# Shaping a minibinder for a DUF6471 protein, swap by swap

Our target was a DUF6471 domain-containing protein from Castellaniella.

Target sequence: MKLDTSPVRQSEMLAVVRPYVRGLIRKAMRERGVTYEELAVRLETYGIRTSENTLIQKVNRMEFSGHFLMVCLKALDVEAVDLRELDVIQTVRAKRLRVLG

Starting binder sequence: GYEEIAEKLKELEKELEELKEKVKDYPHAGFLETMIDDAISSIEEFLELYKKGKIGELLEQLKDVIEAYGNAIYFVTAIEEEMEEEEEELLN

Modelled complex:
């Protein structure tokens, strides 16, 4: 039973969403056997000029724009992302408030 | 050294693959699998750098491994606790 109906904190949202977005790229690469060297080549055909090292840093640090993410997923042939996977934010908020109380 | 770390990470990768199968029956399974894949991928990146002899990059990559692994375990644990609480509420 939840007792707190306050909005999700920005820190709670970021703790879920940032690693989730990185995980989407990494999971797609792993499932398809695509290396960062190969992804950089694919991104060039979509108009993004980058190197393997730059790409590794961007993904590891989660320092990328929404359009960069969308093109990465497109270049990796990801057909869909189920955003219901982010429903976990509600569960994390509830557990944290109970642990604190 | 890094050789011992690499061997431990190979063992950890195998354990994470097993955990990924286990969480398929959990609430939020898709999210949990994504977090676990984030950790597995970070380990595979470390092992590839080690194989290529890029030793100067290993420390930074190990930090990424620790972060991704910690994220995965945190969320799996949080969901397992929620599952236990829901079971307790049903049993009163």
């Amino acid at each position: 039973m939840k007792l707190d109906t306050s909005p999700v904190r920005q820190s709670e949202m970021l703790a879920v969403v940032r690693p989730y977005v990185r995980g989407l790229i990494r999971k797609a690469m792993r499932e398809r056997g695509v290396t960062y060297e190969e992804l950089a080549v694919r991104l060039e055909t979509y108009g993004i000029r980058t190197s393997e090292n730059t790409l590794i840093q961007k993904v590891n640090r989660m320092e990328f724009s929404g359009h960069f993410l969308m093109v990465c997923l497109k270049a990796l042939d990801v057909e869909a992302v189920d955003l219901r996977e982010l429903d976990v934010i509600q569960t994390v908020r509830a557990k944290r408030l109970r642990v604190l109380g | 050294g890094y050789e011992e770390i690499a061997e431990k990470l190979k063992e950890l990768e195998k354990e994470l693959e097993e955990l990924k199968e286990k969480v398929k029956d959990y609430p939020h399974a898709g999210f949990l699998e994504t977090m676990i894949d984030d950790a597995i991928s970070s380990i595979e990146e470390f092992l590839e750098l080690y194989k290529k002899g890029k030793i100067g990059e290993l420390l930074e990559q190990l930090k990424d491994v620790i972060e991704a692994y910690g994220n995965a375990i945190y969320f799996v644990t949080a969901i397992e606790e929620e599952m236990e609480e829901e079971e307790e509420e049903l049993l009163n």

Every structure and every verdict on binding here came from computation, and none was measured.

## Round 1: Q61S/E89W

We began on the binder's third helix, where Q61 grazed target N60 and E89 grazed target R98. The Q61S/E89W variant showed about the same predicted binding, so the starting sequence remained the working design.

S61 found no steady partner, and W89 only brushed target K2. Binder E45 gained a hydrogen bond to target N60, while binder D64 lost its salt bridges to target R22 and R26. Both swapped positions probably contributed little here.

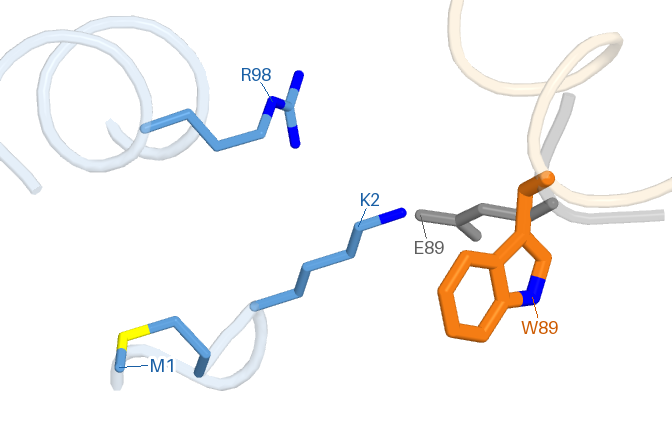
E89W, with the old side chain in gray, the new one in orange, and target M1, K2 and R98 in blue. Only one of the repeated predictions is pictured each time, with dashes for its possible hydrogen bonds; only those that persist from model to model count as bonds in the text.

## Round 2: F31L/N71Y

Binder F31, on the second helix, nestled among target V16, Y20, E85 and V88, while binder N71 rested on target P19. Relative to the working design, F31L/N71Y made the predicted interaction far weaker.

Y71 added target A15, but L31 held only Y20 and V88, and binder H28 lost its hydrogen bond to target T91. Leucine may have been too small for this patch, although the tyrosine could share the blame.

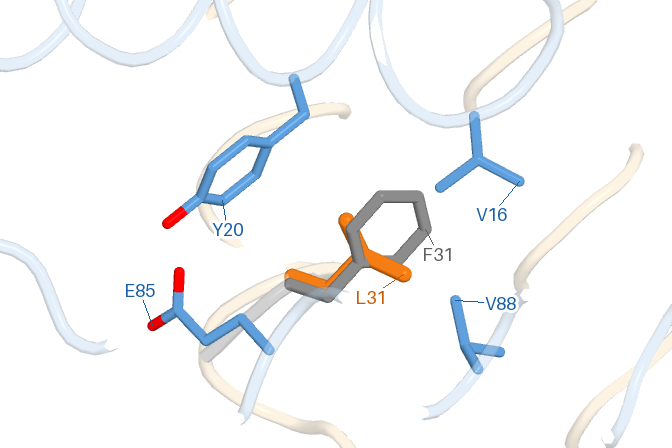
F31L among target V16, Y20, E85 and V88.

## Round 3: D38N/N71Q

Midway along the second helix, D38 lay against target G23 and formed salt bridges with R22 and R26. Binder N71 again started on target P19. With D38N/N71Q, the binder was expected to bind less tightly.

N38 still hydrogen-bonded to target R26, and Q71 gained a hydrogen bond to target R22. Neutral amides were probably a poor substitute for a negative charge beside those arginines.

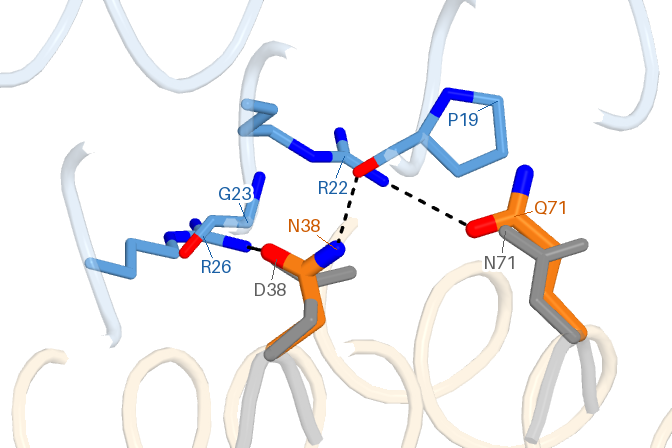
D38N/N71Q with target P19, R22, G23 and R26.

## Round 4: S42T/A68G

Binder S42 lightly touched target R26, and binder A68 just reached target R22 and R26. Bearing S42T/A68G, the binder was predicted to hold the target less strongly.

The new residues also made only glancing contact, but binder D38 lost its backbone hydrogen bond with target R26, and binder D64 lost its salt bridges. Glycine and threonine are both poor helix formers, so they may have unsettled the local geometry.

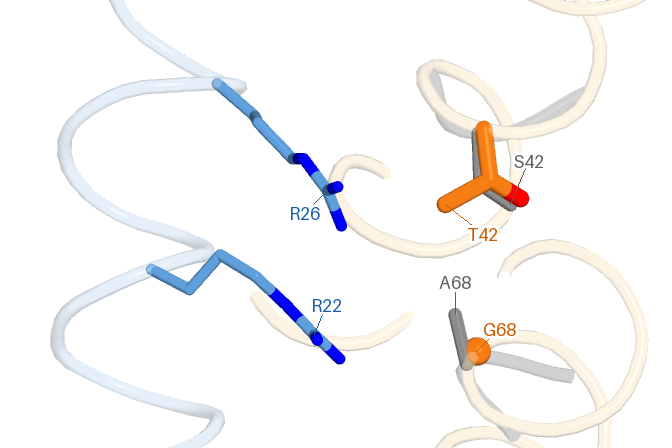
S42T/A68G near target R22 and R26.

## Round 5: F31L/E67R

This pair changed F31, in its patch around target Y20, and E67, which formed a salt bridge with target R22. F31L/E67R was expected to weaken the complex greatly.

L31 lost target V16, R67 had no lasting contact, and the bond from binder H28 to target T91 vanished again. A second large drop cast suspicion on leucine, but replacing an acid with arginine near target R22 could also have hurt.

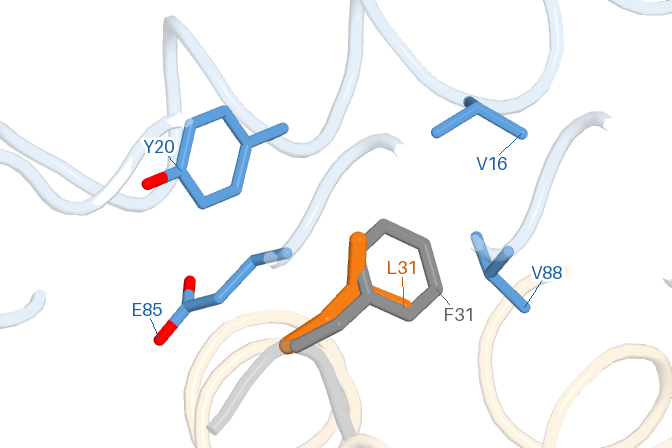
F31L beside target V16, Y20, E85 and V88.

## Round 6: K20Q/S41R

On the binder's first helix, K20 sat near the like charge of target R30, while on the second, S41 leaned on target R26. The K20Q/S41R variant showed reduced binding in the prediction.

Q20 made no steady contact, and binder E17 lost its salt bridge to target R30. R41 lay against target R26 and R30, so any repulsion relieved by one swap may have been restored by the other.

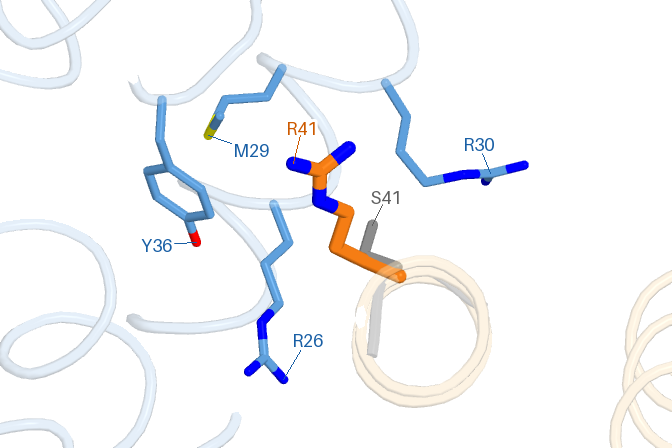
S41R with target R26, M29, R30 and Y36.

## Round 7: A68D/E82Y

On the third helix, A68 skimmed target R22 and R26, and E82 paired with target R98. Relative to the working design, A68D/E82Y made the modelled interaction much weaker.

D68 did form salt bridges with R22 and R26, but binder D64 lost its own. Y82 gave up the pairing with R98 and settled against target T91. The added acid seemed merely to take over a neighbor's partners, perhaps crowding negative charges together.

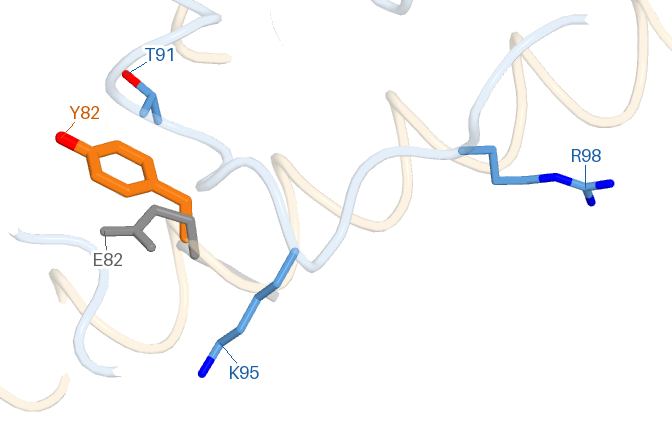
E82Y with target T91, K95 and R98.

## Round 8: K20V/E81S

Here K20, the binder lysine near target R30, changed together with E81, which lay along target K95 in a salt bridge. With K20V/E81S, the binder was expected to bind less tightly.

Neither new residue kept hold of the target. Losing the K95 bridge was a plausible cost. And as in round 6, binder E17 let go of target R30, hinting that K20 helped position that glutamate.

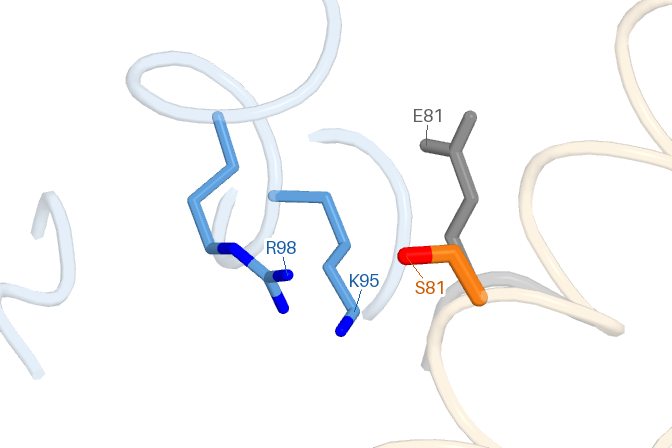
E81S near target K95 and R98.

## Round 9: D38E/E81R

Next came two binder acids: D38, paired with target R22 and R26, and E81, paired with target K95. Carrying D38E/E81R, the binder was predicted to bind far less strongly.

E38 kept the salt bridges but lost the backbone hydrogen bond with R26. R81 found no partner, and binder E85 parted from target R98. The longer acid may have fitted poorly, and the arginine probably did not suit a positive patch.

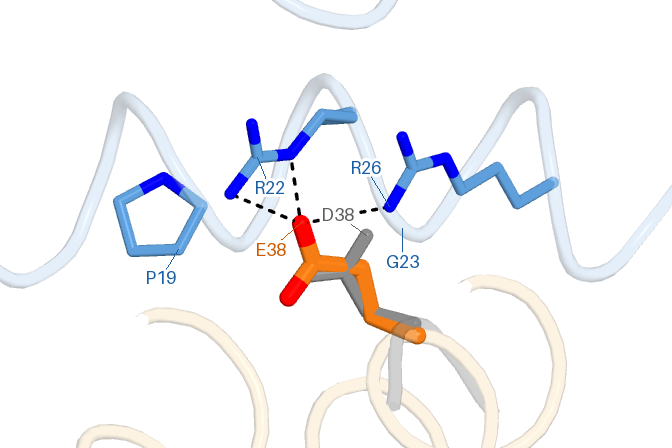
D38E with target P19, R22, G23 and R26.

## Round 10: D64S/E67Q

On the third helix, D64 formed salt bridges with target R22 and R26, and E67 with R22. D64S/E67Q was expected to strengthen the complex, and this variant became the working design.

S64 hydrogen-bonded to target R26 and N60, and Q67 to target R22. New salt bridges joined binder K52 to target E52 and binder E60 to target R61. With binder D38 already serving the arginines, the old acids may have been surplus, and neutral replacements perhaps let the helices settle better.

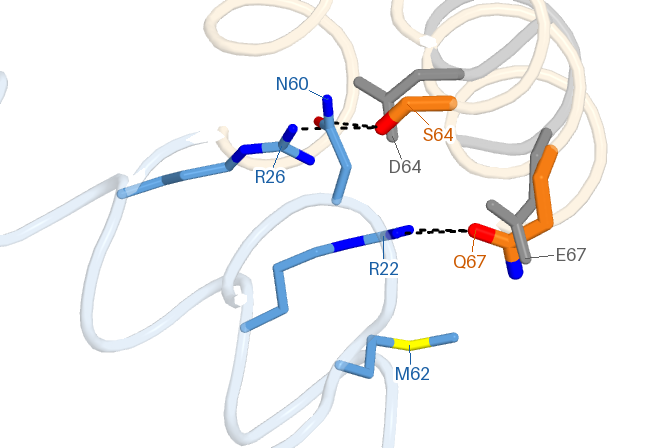
D64S/E67Q with target R22, R26, N60 and M62.

## Round 11: S42M/A78G

In the new working design, S42 only grazed target R26, and A78 sat against target K95. The S42M/A78G variant showed sharply reduced predicted binding.

M42 reached target R26 and N60, but binder D38 lost its salt bridge and backbone hydrogen bond with R26. G78 fell out of contact. Methionine may have intruded on a valuable pairing, while glycine probably loosened the third helix.

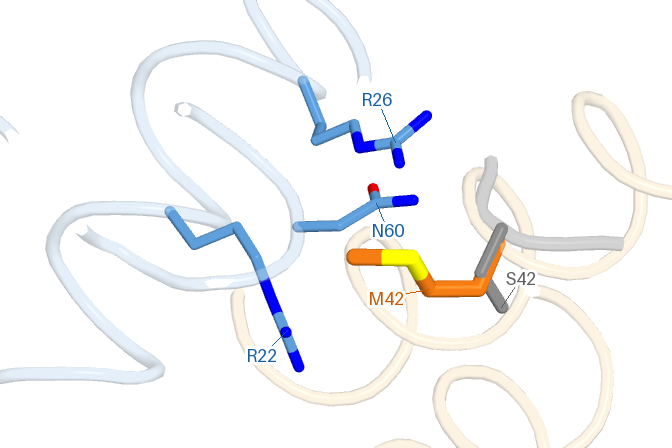
S42M among target R22, R26 and N60.

## Round 12: K52M/E60K

These swaps fell on the recently formed salt bridges, from binder K52 to target E52 and from binder E60 to target R61. Relative to the working design, K52M/E60K made the computed interaction weaker.

Neither M52 nor K60 engaged the target steadily, and the other contacts held. That suggested that at least one of these charge pairs was useful.

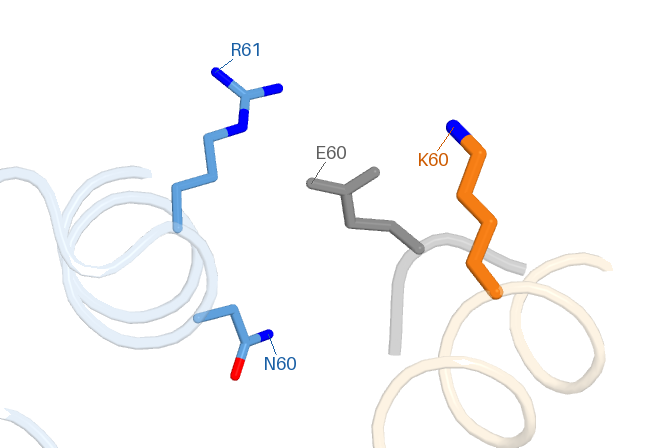
E60K near target N60 and R61.

## Round 13: D37E/K52R

On the second helix, D37 touched target K27 and paired with R30, while K52 paired with target E52. With D37E/K52R, the binder was expected to bind more tightly, and both swaps were carried forward.

E37 and R52 kept the same partners, and binder E44 now also lay against target R30. Longer side chains of the same charge may have reached more comfortably, though the contacts changed too little to explain the gain.

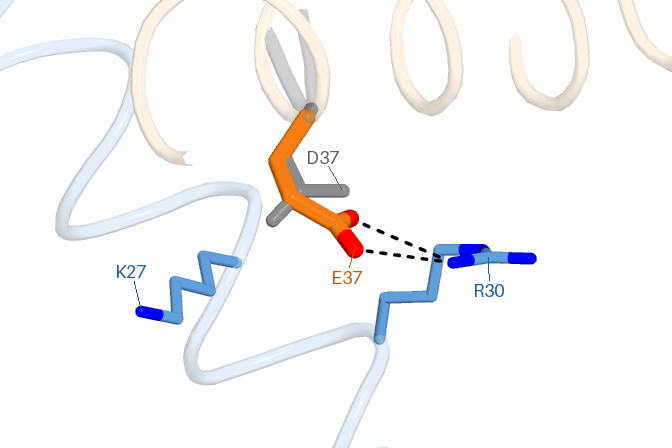
D37E beside target K27 and R30.

## Round 14: E45P/E60R

Binder E45 had a salt bridge to target R26 and a hydrogen bond to target Y36, and binder E60 paired with target R61. Bearing E45P/E60R, the binder was predicted to bind less strongly.

P45 scarcely reached Y36, and binder E44 lost target R30. R60 hydrogen-bonded to target Q57 but brought its positive charge close to R61. Both that repulsion and a proline within a helix were plausible costs.

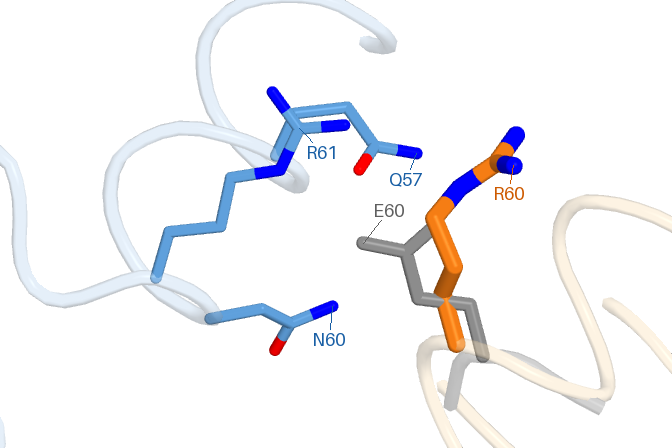
E60R with target Q57, N60 and R61.

## Round 15: D38E/E60Q

We returned to D38, beside target R22, G23 and R26, this time with E60, the partner of target R61. D38E/E60Q was expected to weaken the complex substantially.

E38 kept its salt bridges but now hydrogen-bonded to the backbone of G23. Q60 lost contact, and binder Q61 and S64 lost their hydrogen bonds to target N60. Glutamate at 38 had now accompanied two large drops, suggesting that length mattered, although it was never tried alone.

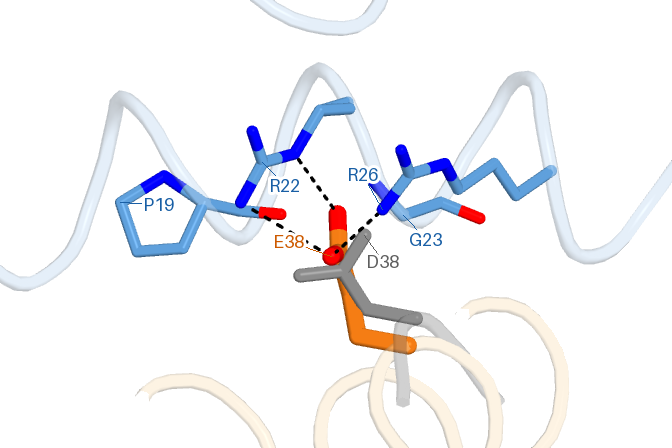
D38E against target P19, R22, G23 and R26.

## Round 16: H28F/E37R

From a binder loop, H28 touched target D87 and V88 and hydrogen-bonded to T91. Binder E37 lay along target K27 and paired with R30. The H28F/E37R variant showed reduced binding in the model.

F28 spread across target M1, D87, V88 and T91, without the hydrogen bond. R37 kept K27 but lost the salt bridge. The broader contact apparently did not repay the lost polar interactions.

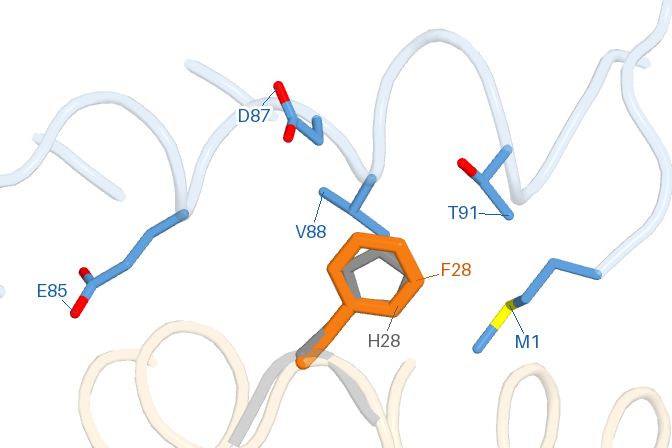
H28F with target M1, D87, V88 and T91.

## Round 17: T34V/E57M

Binder T34 sat against target Y20, G23 and L24, while E57, on the third helix, just brushed target N53. Relative to the working design, T34V/E57M made the predicted interaction stronger, and both swaps were kept.

V34 occupied the same patch with a methyl group in place of a hydroxyl. M57 lay against target N53 and I56, and binder E33 reached target K27. Either swap could have helped by offering nonpolar surface to hydrophobic neighbors.

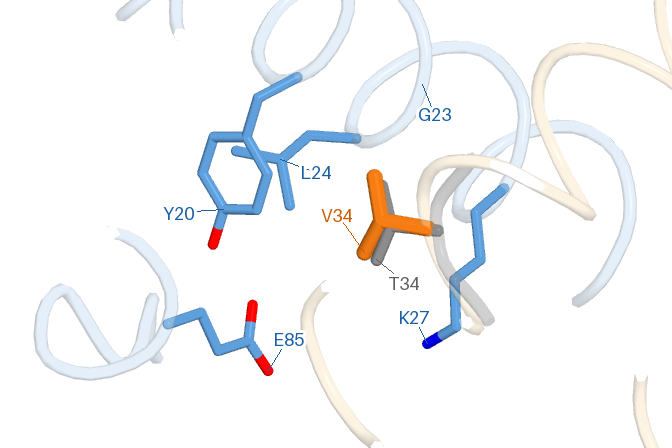
T34V with target Y20, G23, L24 and K27.

## Round 18: F31D/D38Q

Binder F31 still covered target V16, Y20, E85 and V88, and binder D38 still paired with target R22 and R26. With F31D/D38Q, the binder was expected to bind far less tightly.

The prediction could not place the binder reliably, so there were no new contacts to read. Putting an acid in a largely hydrophobic patch while removing one from the arginines plausibly undermined both sites.

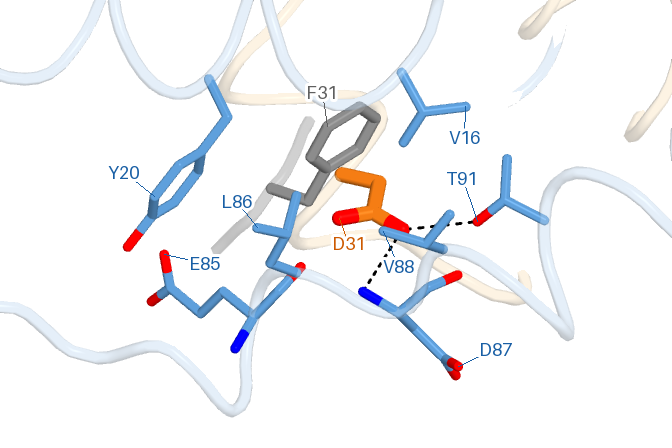
F31D with target V16, Y20, E85 and V88.

## What the predictions favored

The best design overall came from round 17. It carried T34V/D37E/K52R/E57M/D64S/E67Q, had a confidently modelled interface, and was predicted to bind far better than the start.

Final binder sequence: GYEEIAEKLKELEKELEELKEKVKDYPHAGFLEVMIEDAISSIEEFLELYKRGKIGMLLEQLKSVIQAYGNAIYFVTAIEEEMEEEEEELLN

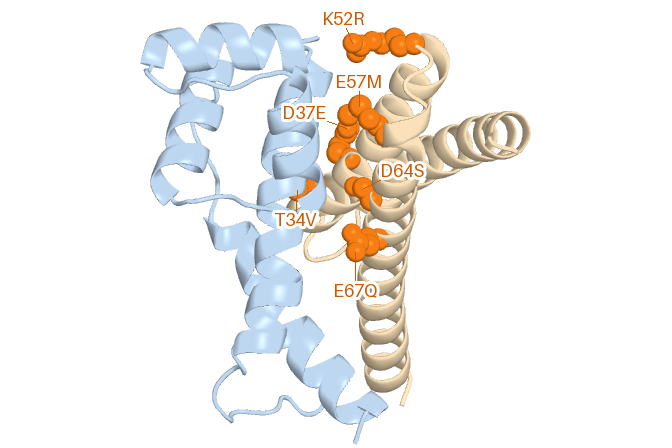
The whole final complex, with the target in pale blue, the binder in pale orange, and side chains that differ from the start as orange spheres.

So what did this target want? Because swaps always came in pairs, each lesson about a single position was an inference. The predictions favored a second helix that matched two neighboring surfaces. Nonpolar F31, V34 and M35 covered the patch around target Y20, with loop residue H28 bonding to target T91 nearby. A short acid, D38, met target R22 and R26, and binder E17, E37, E44 and E45 supplied further negative charge for target R30 and R26.

Farther out, the predictions favored complementary charges: binder R52 for target E52, binder E60 for target R61, and binder E81 and E85 for target K95 and R98. They also favored binder M57 against target I56, and neutral polar side chains at binder positions 64 and 67, even at the price of salt bridges.

They argued against shrinking binder F31, lengthening or neutralizing D38, or adding an acid at 68. They also disfavored designs that put glycine or proline into the helices, or that faced the target's arginines and lysines with new positive charges.